Side-chain swaps in a minibinder against thioredoxin

The site around thioredoxin's active-site cysteines poses a mixed chemical problem. A tryptophan and a proline offer nonpolar surface, but charged side chains and loop backbone lie close by, and a binder that displaces water from such polar groups has to compensate for the lost hydrogen bonds.

The thioredoxin target sequence was: MPLFQGQPVDVDQAAFDRHIGRGSLPVLVDFWASWCGPCRAMAPAFKAAAADLEPHVRLLKVDTEAEQGIAGRYRIQSIPTLILFKGGREVARQAGAMDRGRLVAWVRQTLASA

The starting minibinder, 89 residues long, was: MKRYKVDLTIEFIQNGERKSKSSVKYIEVKDGEKLDDHLAKIALFQMVKILPDFEPDPNLTHEENIDALMKSDPNFNVLEIYMKTEEIK

Here is the predicted structure of the unmutated complex.
Amino acid sequence: MPLFQGQPVDVDQAAFDRHIGRGSLPVLVDFWASWCGPCRAMAPAFKAAAADLEPHVRLLKVDTEAEQGIAGRYRIQSIPTLILFKGGREVARQAGAMDRGRLVAWVRQTLASA
Amino acid sequence: MKRYKVDLTIEFIQNGERKSKSSVKYIEVKDGEKLDDHLAKIALFQMVKILPDFEPDPNLTHEENIDALMKSDPNFNVLEIYMKTEEIK
Repeated sequence: MPLFQGQPVDVDQAAFDRHIGRGSLPVLVDFWASWCGPCRAMAPAFKAAAADLEPHVRLLKVDTEAEQGIAGRYRIQSIPTLILFKGGREVARQAGAMDRGRLVAWVRQTLASA
Repeated sequence: MKRYKVDLTIEFIQNGERKSKSSVKYIEVKDGEKLDDHLAKIALFQMVKILPDFEPDPNLTHEENIDALMKSDPNFNVLEIYMKTEEIK
């Protein structure tokens, strides 16, 4: 039985660049930090959204304290922040925690209009 | 020893109303200490000011207390946090 791909991937700079730059799939990135209550509270919803969005969207997590370079490059000012990438470019972002349903709807609507 | 200015703003809903609480803290981080531990403490105690009946458990980490605080009141919901940290020369 094939392994279910329902988990976001925690990435460092090198892995982030590979996922953003090499694939044809859209990439959804959750920017978070361990001290951020709403980030921690959203983590289960983000993980669950993988079941709704994969294999059509790749889900990544970026710890903004560990990856300050990535956070700086995309000017992350508040967390959680979700950024959707397509073709290596940011196509949308959303600040603030969302439940699973709102998150999935936002991603699908954004990709339908891109 | 390094010194930092930390600007923190919490955006939240309380009793159905969207609110914001901001603070500025000046901290000193001694050699061997982690900045993340200081940031977690700042975040926790600003949330305690919003929910003053919550009593942090000294046997838990600051992050664990934040998790407990977030679950302690169904009418309180943090939306996002702005944190800007600047080293002071």

All structures and binding effects here were computed rather than measured, and may be mistaken.

In the starting model, the binder's third strand made backbone hydrogen bonds with target Ile79 and Ala97. Side chains from that strand and two helices gathered around target Trp35 and Pro38, with target Arg40 and Glu65 also in contact. Each candidate was made from the working design, the best up to that point, and compared with it.

With I66L/L79M swapped in, the binder was predicted to end up far weaker. Binder Ile66, on the second helix, had rested against target Trp35, while binder Leu79 had made the backbone bond to target Ala97. The candidate could not be placed reliably on the target, and neither swap could be singled out as the cause.

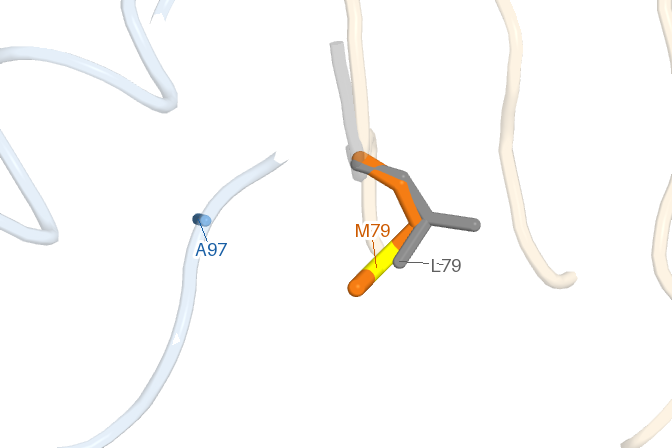
The L79M swap near target Ala97, with the old side chain in gray, the new one in orange and the target in blue. Only one of the repeated predictions is pictured each time, with dashes for its possible hydrogen bonds; the text counts only contacts that most of the models share.

Carrying D67F, the binder was severely impaired in predicted binding. Its Asp67, on the second helix, had lain against target Arg40 and formed a salt bridge with it. No dependable pose emerged, plausibly because phenylalanine added bulk while removing the charge that paired with the arginine.

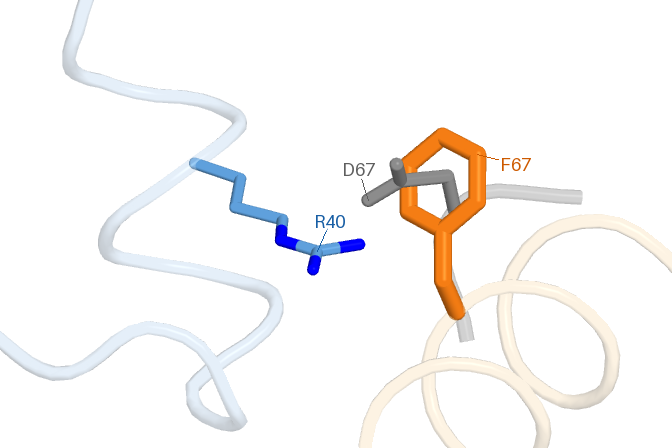
The D67F swap beside target Arg40.

In the presence of D67Q/I81P, modelled binding appeared greatly diminished, and the binder's placement was uncertain. Binder Ile81, on the third strand, had touched target Trp35, Cys36 and Pro38 and paired its backbone with target Ile79. Proline lacks an amide hydrogen and fits strands poorly, while glutamine at 67 cannot form a salt bridge, so either swap could have been responsible.

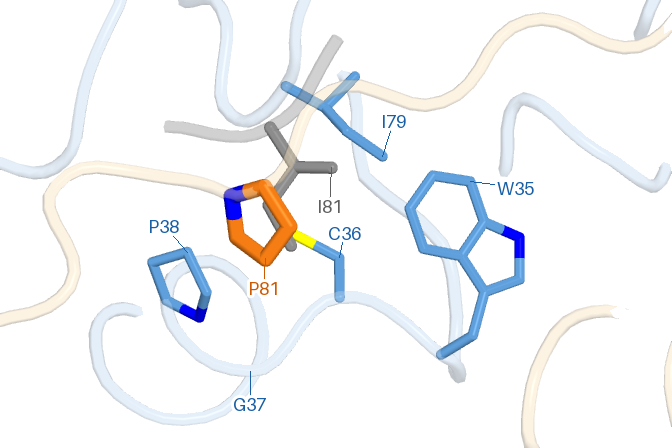
I81P laid onto the earlier design's pose, with target Trp35, Cys36, Gly37, Pro38 and Ile79.

Swapping in D67E gave a far weaker binder in the prediction. Glutamate kept the charge facing target Arg40 and added only a methylene, yet no convincing complex resulted. That suggested the reach and geometry of the acid mattered along with its charge.

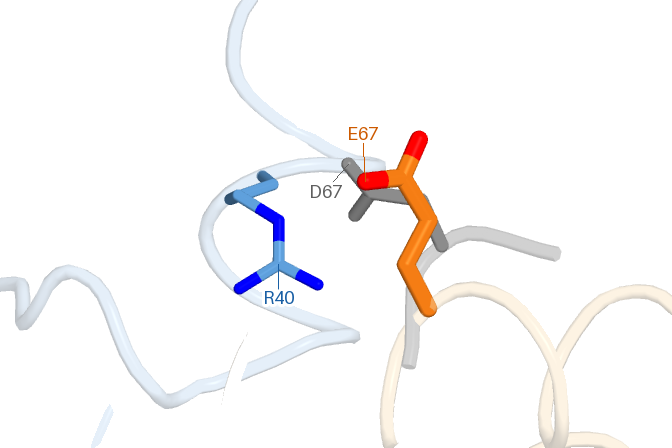
The D67E swap next to target Arg40.

With E80H, the binder was essentially unchanged in predicted binding, and the starting sequence remained the working design. Binder Glu80, on the third strand, had leaned on target Ser78 and hydrogen-bonded to it. Histidine lay against target Gly96 instead, perhaps trading one modest interaction for another.

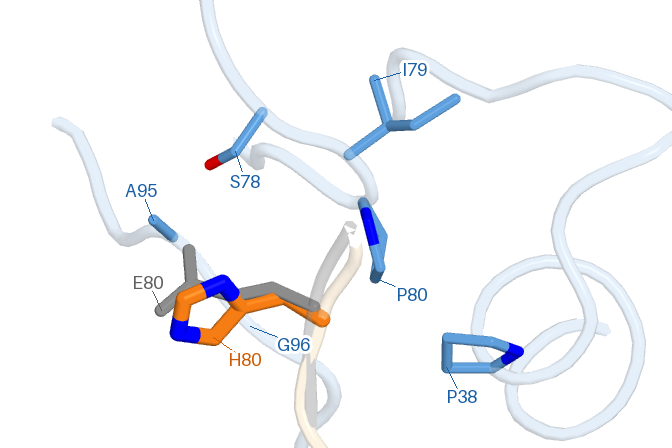
The E80H swap among target residues including Ser78, Ala95 and Gly96.

In the presence of L79Y, computed binding appeared greatly enhanced, and this candidate became the working design. Tyrosine made the same backbone bond to target Ala97 as leucine had, so that contact did not explain the gain. In the new design, however, neighbouring binder Glu80 also lay against target Ala95 and Gly96. Tyrosine is well suited to strands, and it may have helped seat this stretch along the target loop.

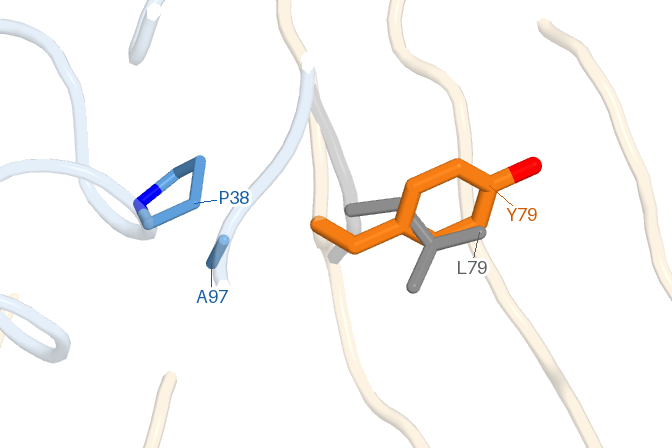
The L79Y swap with target Pro38 and Ala97.

Once V78L/E80K was swapped in, the binder came out far weaker in the calculation. Binder Leu78 met target Pro38 as valine had, and Lys80 still lay along target Ser78, Ala95 and Gly96, but the hydrogen bond to Ser78 was gone. Histidine had lost that bond without evident cost, so the reversed charge or leucine's different shape may have mattered more. The two were not tested apart.

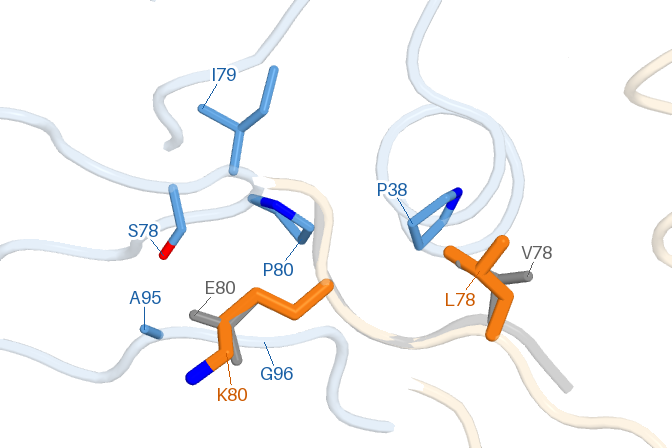
V78L and E80K with target residues including Pro38, Ser78, Ala95 and Gly96.

The candidate carrying I66Y was badly impaired in predicted binding relative to the working design. Binder Ile66 had packed against target Trp35, whereas the tyrosine version found no trustworthy position on the target. A large ring with a polar tip probably fitted poorly between the helix and the indole.

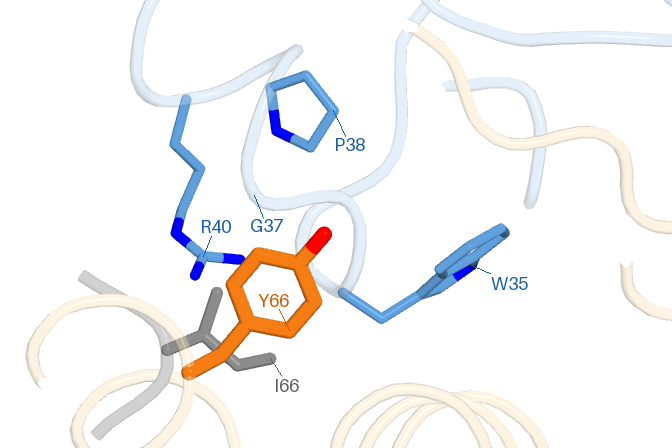
The I66Y swap near target Trp35, Gly37, Pro38 and Arg40.

With D36S present, predicted binding appeared enhanced, and the swap joined Tyr79 in the working design. Binder Asp36, on the first helix, had pressed against target Glu65, bringing like charges together. Serine only grazed target Glu65 and Trp35, so the gain most likely came from relieving repulsion.

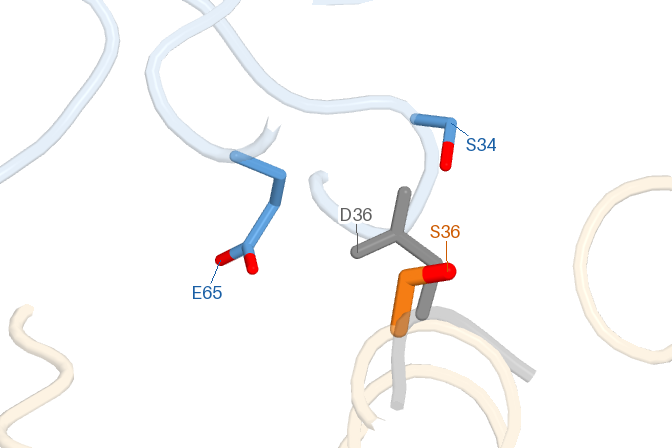
The D36S swap near target Ser34 and Glu65.

Swapping in M47L/Y79L left a binder predicted to be far weaker. Binder position 47, on the first helix, had no lasting contact with the target as either residue. Leucine at 79 kept the backbone bond to target Ala97, but binder Glu80 lost its packing against target Ala95 and Gly96. This fitted the idea that tyrosine seated the strand, although an effect of M47L could not be excluded.

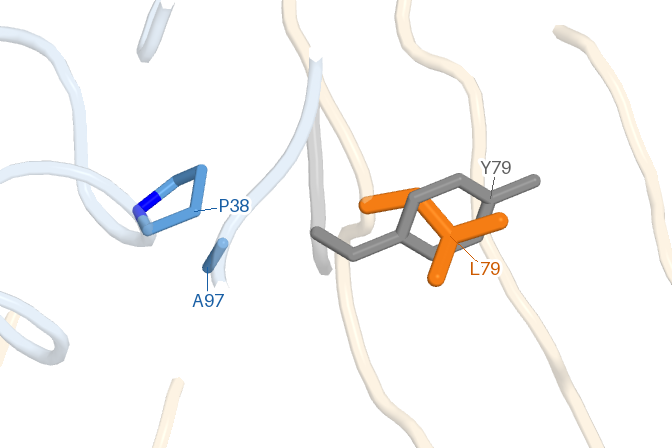
The Y79L swap beside target Pro38 and Ala97.

Carrying D67L, the binder was heavily impaired in modelled binding. Leucine still lay against target Arg40, as aspartate had, but could make no salt bridge. Nonpolar contact with the arginine was apparently a poor substitute for pairing with its charge.

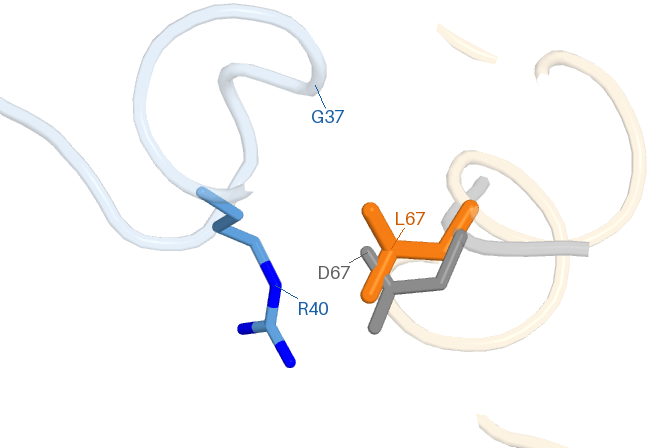
The D67L swap with target Gly37 and Arg40.

In the presence of E63Q, predicted binding appeared largely unaffected, and the swap was not kept. In the working design, Glu63 on the second helix had touched target Ser34 and Arg40 and hydrogen-bonded to the serine. Glutamine kept both contacts without the bond. Elsewhere, binder Tyr82 gained contact with target Gln77, and binder Asp67 lost its packing against Arg40, though not its salt bridge. The charge at 63 therefore seemed dispensable.

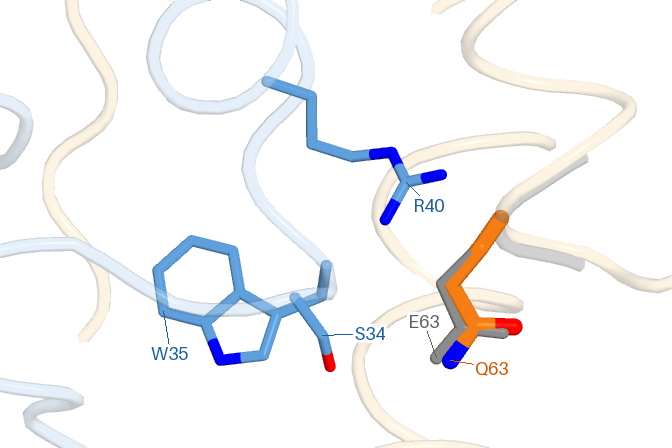
The E63Q swap near target Ser34, Trp35 and Arg40.

With A43V/F45E swapped in, the binder ended up stronger in the prediction, and both changes to the first helix were carried forward. Binder Ala43 had only brushed target Trp35, whereas valine's extra methyl groups let it pack against the indole. Position 45 made no consistent target contact before or after. Better coverage of the tryptophan was the visible explanation, but the pair had to share the credit.

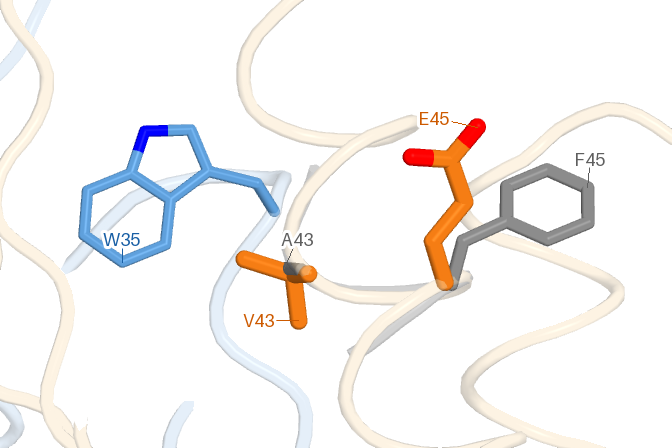
A43V and F45E with target Trp35.

Bearing V43W, the binder was sharply impaired in predicted binding. The new tryptophan lay against target Gly37 and gave up valine's contact with target Trp35, while binder Ile81 regained a contact with target Cys36. The ring was probably too large for the space that valine had filled.

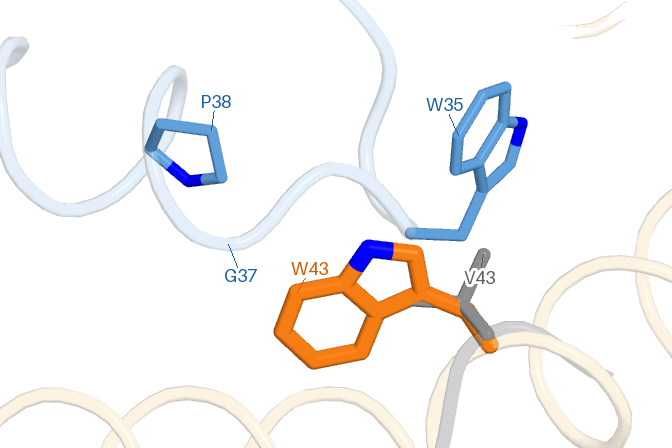
The V43W swap near target Trp35, Gly37 and Pro38.

With Y79L/Y82K present, computed binding appeared diminished. The backbone bond to target Ala97 survived, but binder Glu80 again came away from target Ala95 and Gly96. Further along the strand, binder Tyr82 had touched target Gln77 and Ser78, and lysine kept only Ser78. The drop was milder than with M47L/Y79L, so there was no clear case that Lys82 itself did harm.

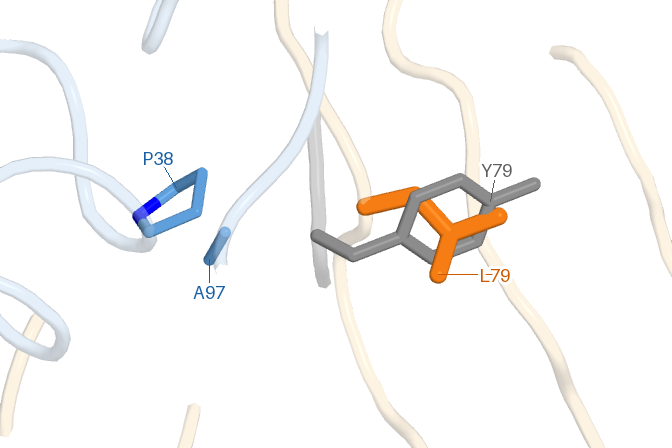
Y79L shown with target Pro38 and Ala97.

Swapping in D67E/Y79L produced a far weaker predicted binder. This time binder Glu67 did form the salt bridge to target Arg40, but without aspartate's packing against it. Leu79 kept its backbone bond, and binder Glu80 once more lost target Ala95 and Gly96. Each residue had fared poorly in a single-swap comparison, so both probably contributed.

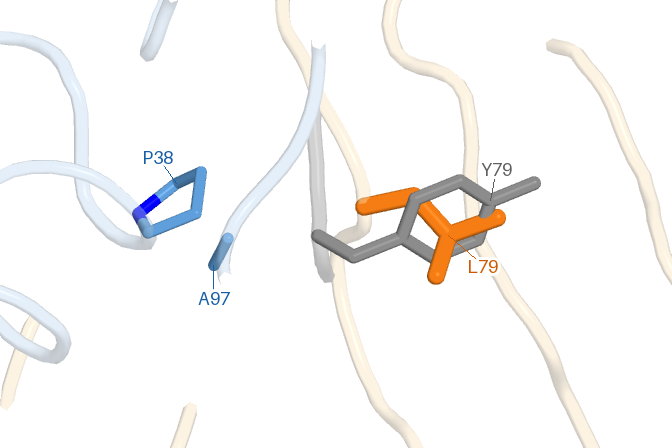
Target Pro38 and Ala97 alongside the Y79L swap.

Carrying R3K/E80Q, the binder was impaired in computed binding. Position 3, on its first strand, had no persistent target contact either way. Binder Gln80 hydrogen-bonded to the backbone of target Gly96, but gave up glutamate's bond to target Ser78 and its packing along Ser78, Ala95 and Gly96. That may have been a poor exchange, though R3K was not tested separately.

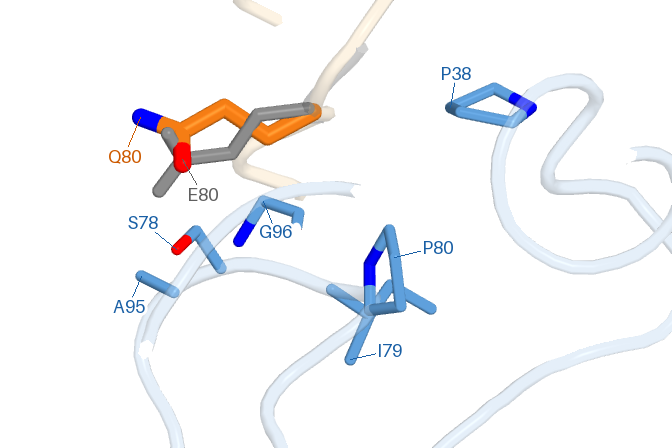
The E80Q swap among target residues including Ser78, Ala95 and Gly96.

In the presence of I81F, predicted binding appeared much diminished. Phenylalanine retained isoleucine's contacts with target Trp35 and Pro38 and the backbone pairing with target Ile79, and it also reached target Cys36. The contacts did not explain the loss, although a rigid ring might have strained the fit.

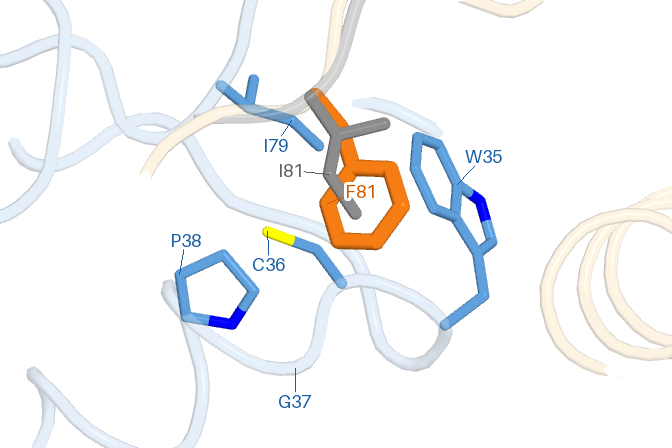
The I81F swap with target Trp35, Cys36, Gly37, Pro38 and Ile79.

With D67E/I81V swapped in, the binder was predicted to be far weaker. Binder Val81 preserved isoleucine's contacts with target Trp35, Pro38 and Ile79, while Glu67 again bridged to target Arg40 without packing against it. Given its earlier result, D67E could have accounted for the loss, which left the effect of the smaller valine unresolved.

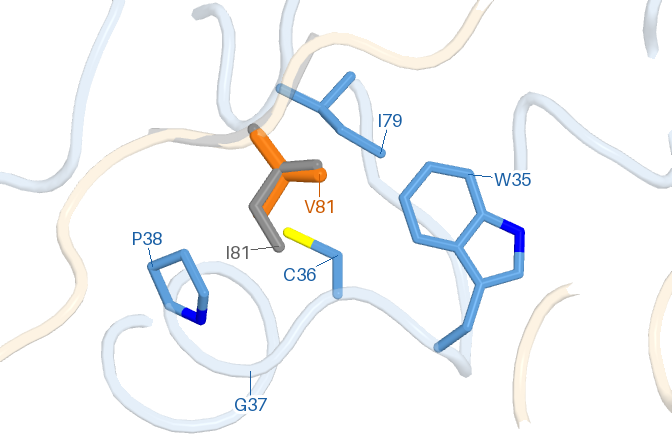
The I81V swap near target Trp35, Cys36, Gly37, Pro38 and Ile79.

The best design overall carried D36S/A43V/F45E/L79Y. Its interface was modelled with confidence, and it was predicted to bind far better than the start.

Its sequence was: MKRYKVDLTIEFIQNGERKSKSSVKYIEVKDGEKLSDHLAKIVLEQMVKILPDFEPDPNLTHEENIDALMKSDPNFNVYEIYMKTEEIK

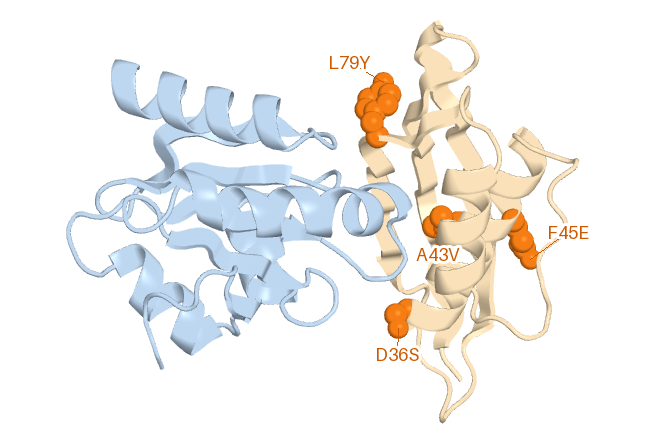
The whole final complex, with the target in pale blue, the binder in pale orange and the side chains that differ from the start as orange spheres.

Taken together, the predictions favored a binder that surrounded target Trp35 and Pro38 with nonpolar side chains of modest size. Binder Leu39, Ala40, Val43, Ile81 and Met83 covered the tryptophan, while Met70, Val78 and Ile81 met the proline. Isoleucine was also best left at binder position 66, and the aromatic replacements tried at 43, 66 and 81 were all strongly disfavored.

Along the third strand, the favored design paired the backbones of binder residues 79 and 81 with target Ala97 and Ile79, respectively. Tyrosine was much preferred to leucine at binder position 79, even though its hydrogen bond came from the backbone. Beside it, binder Glu80 lay along target Ser78, Ala95 and Gly96, and binder Tyr82 against target Gln77 and Ser78. Histidine at 80 was tolerated in the starting design, while lysine and glutamine appeared only in pairs that lost ground.

Among the charges, the predictions favored a short acid, aspartate, at binder position 67, where it could both lie against target Arg40 and form a salt bridge. Hydrophobic residues and even glutamate were replacements to avoid there, whereas position 63 accepted a neutral amide. At binder position 36, facing target Glu65, they favored a small neutral side chain over another negative charge.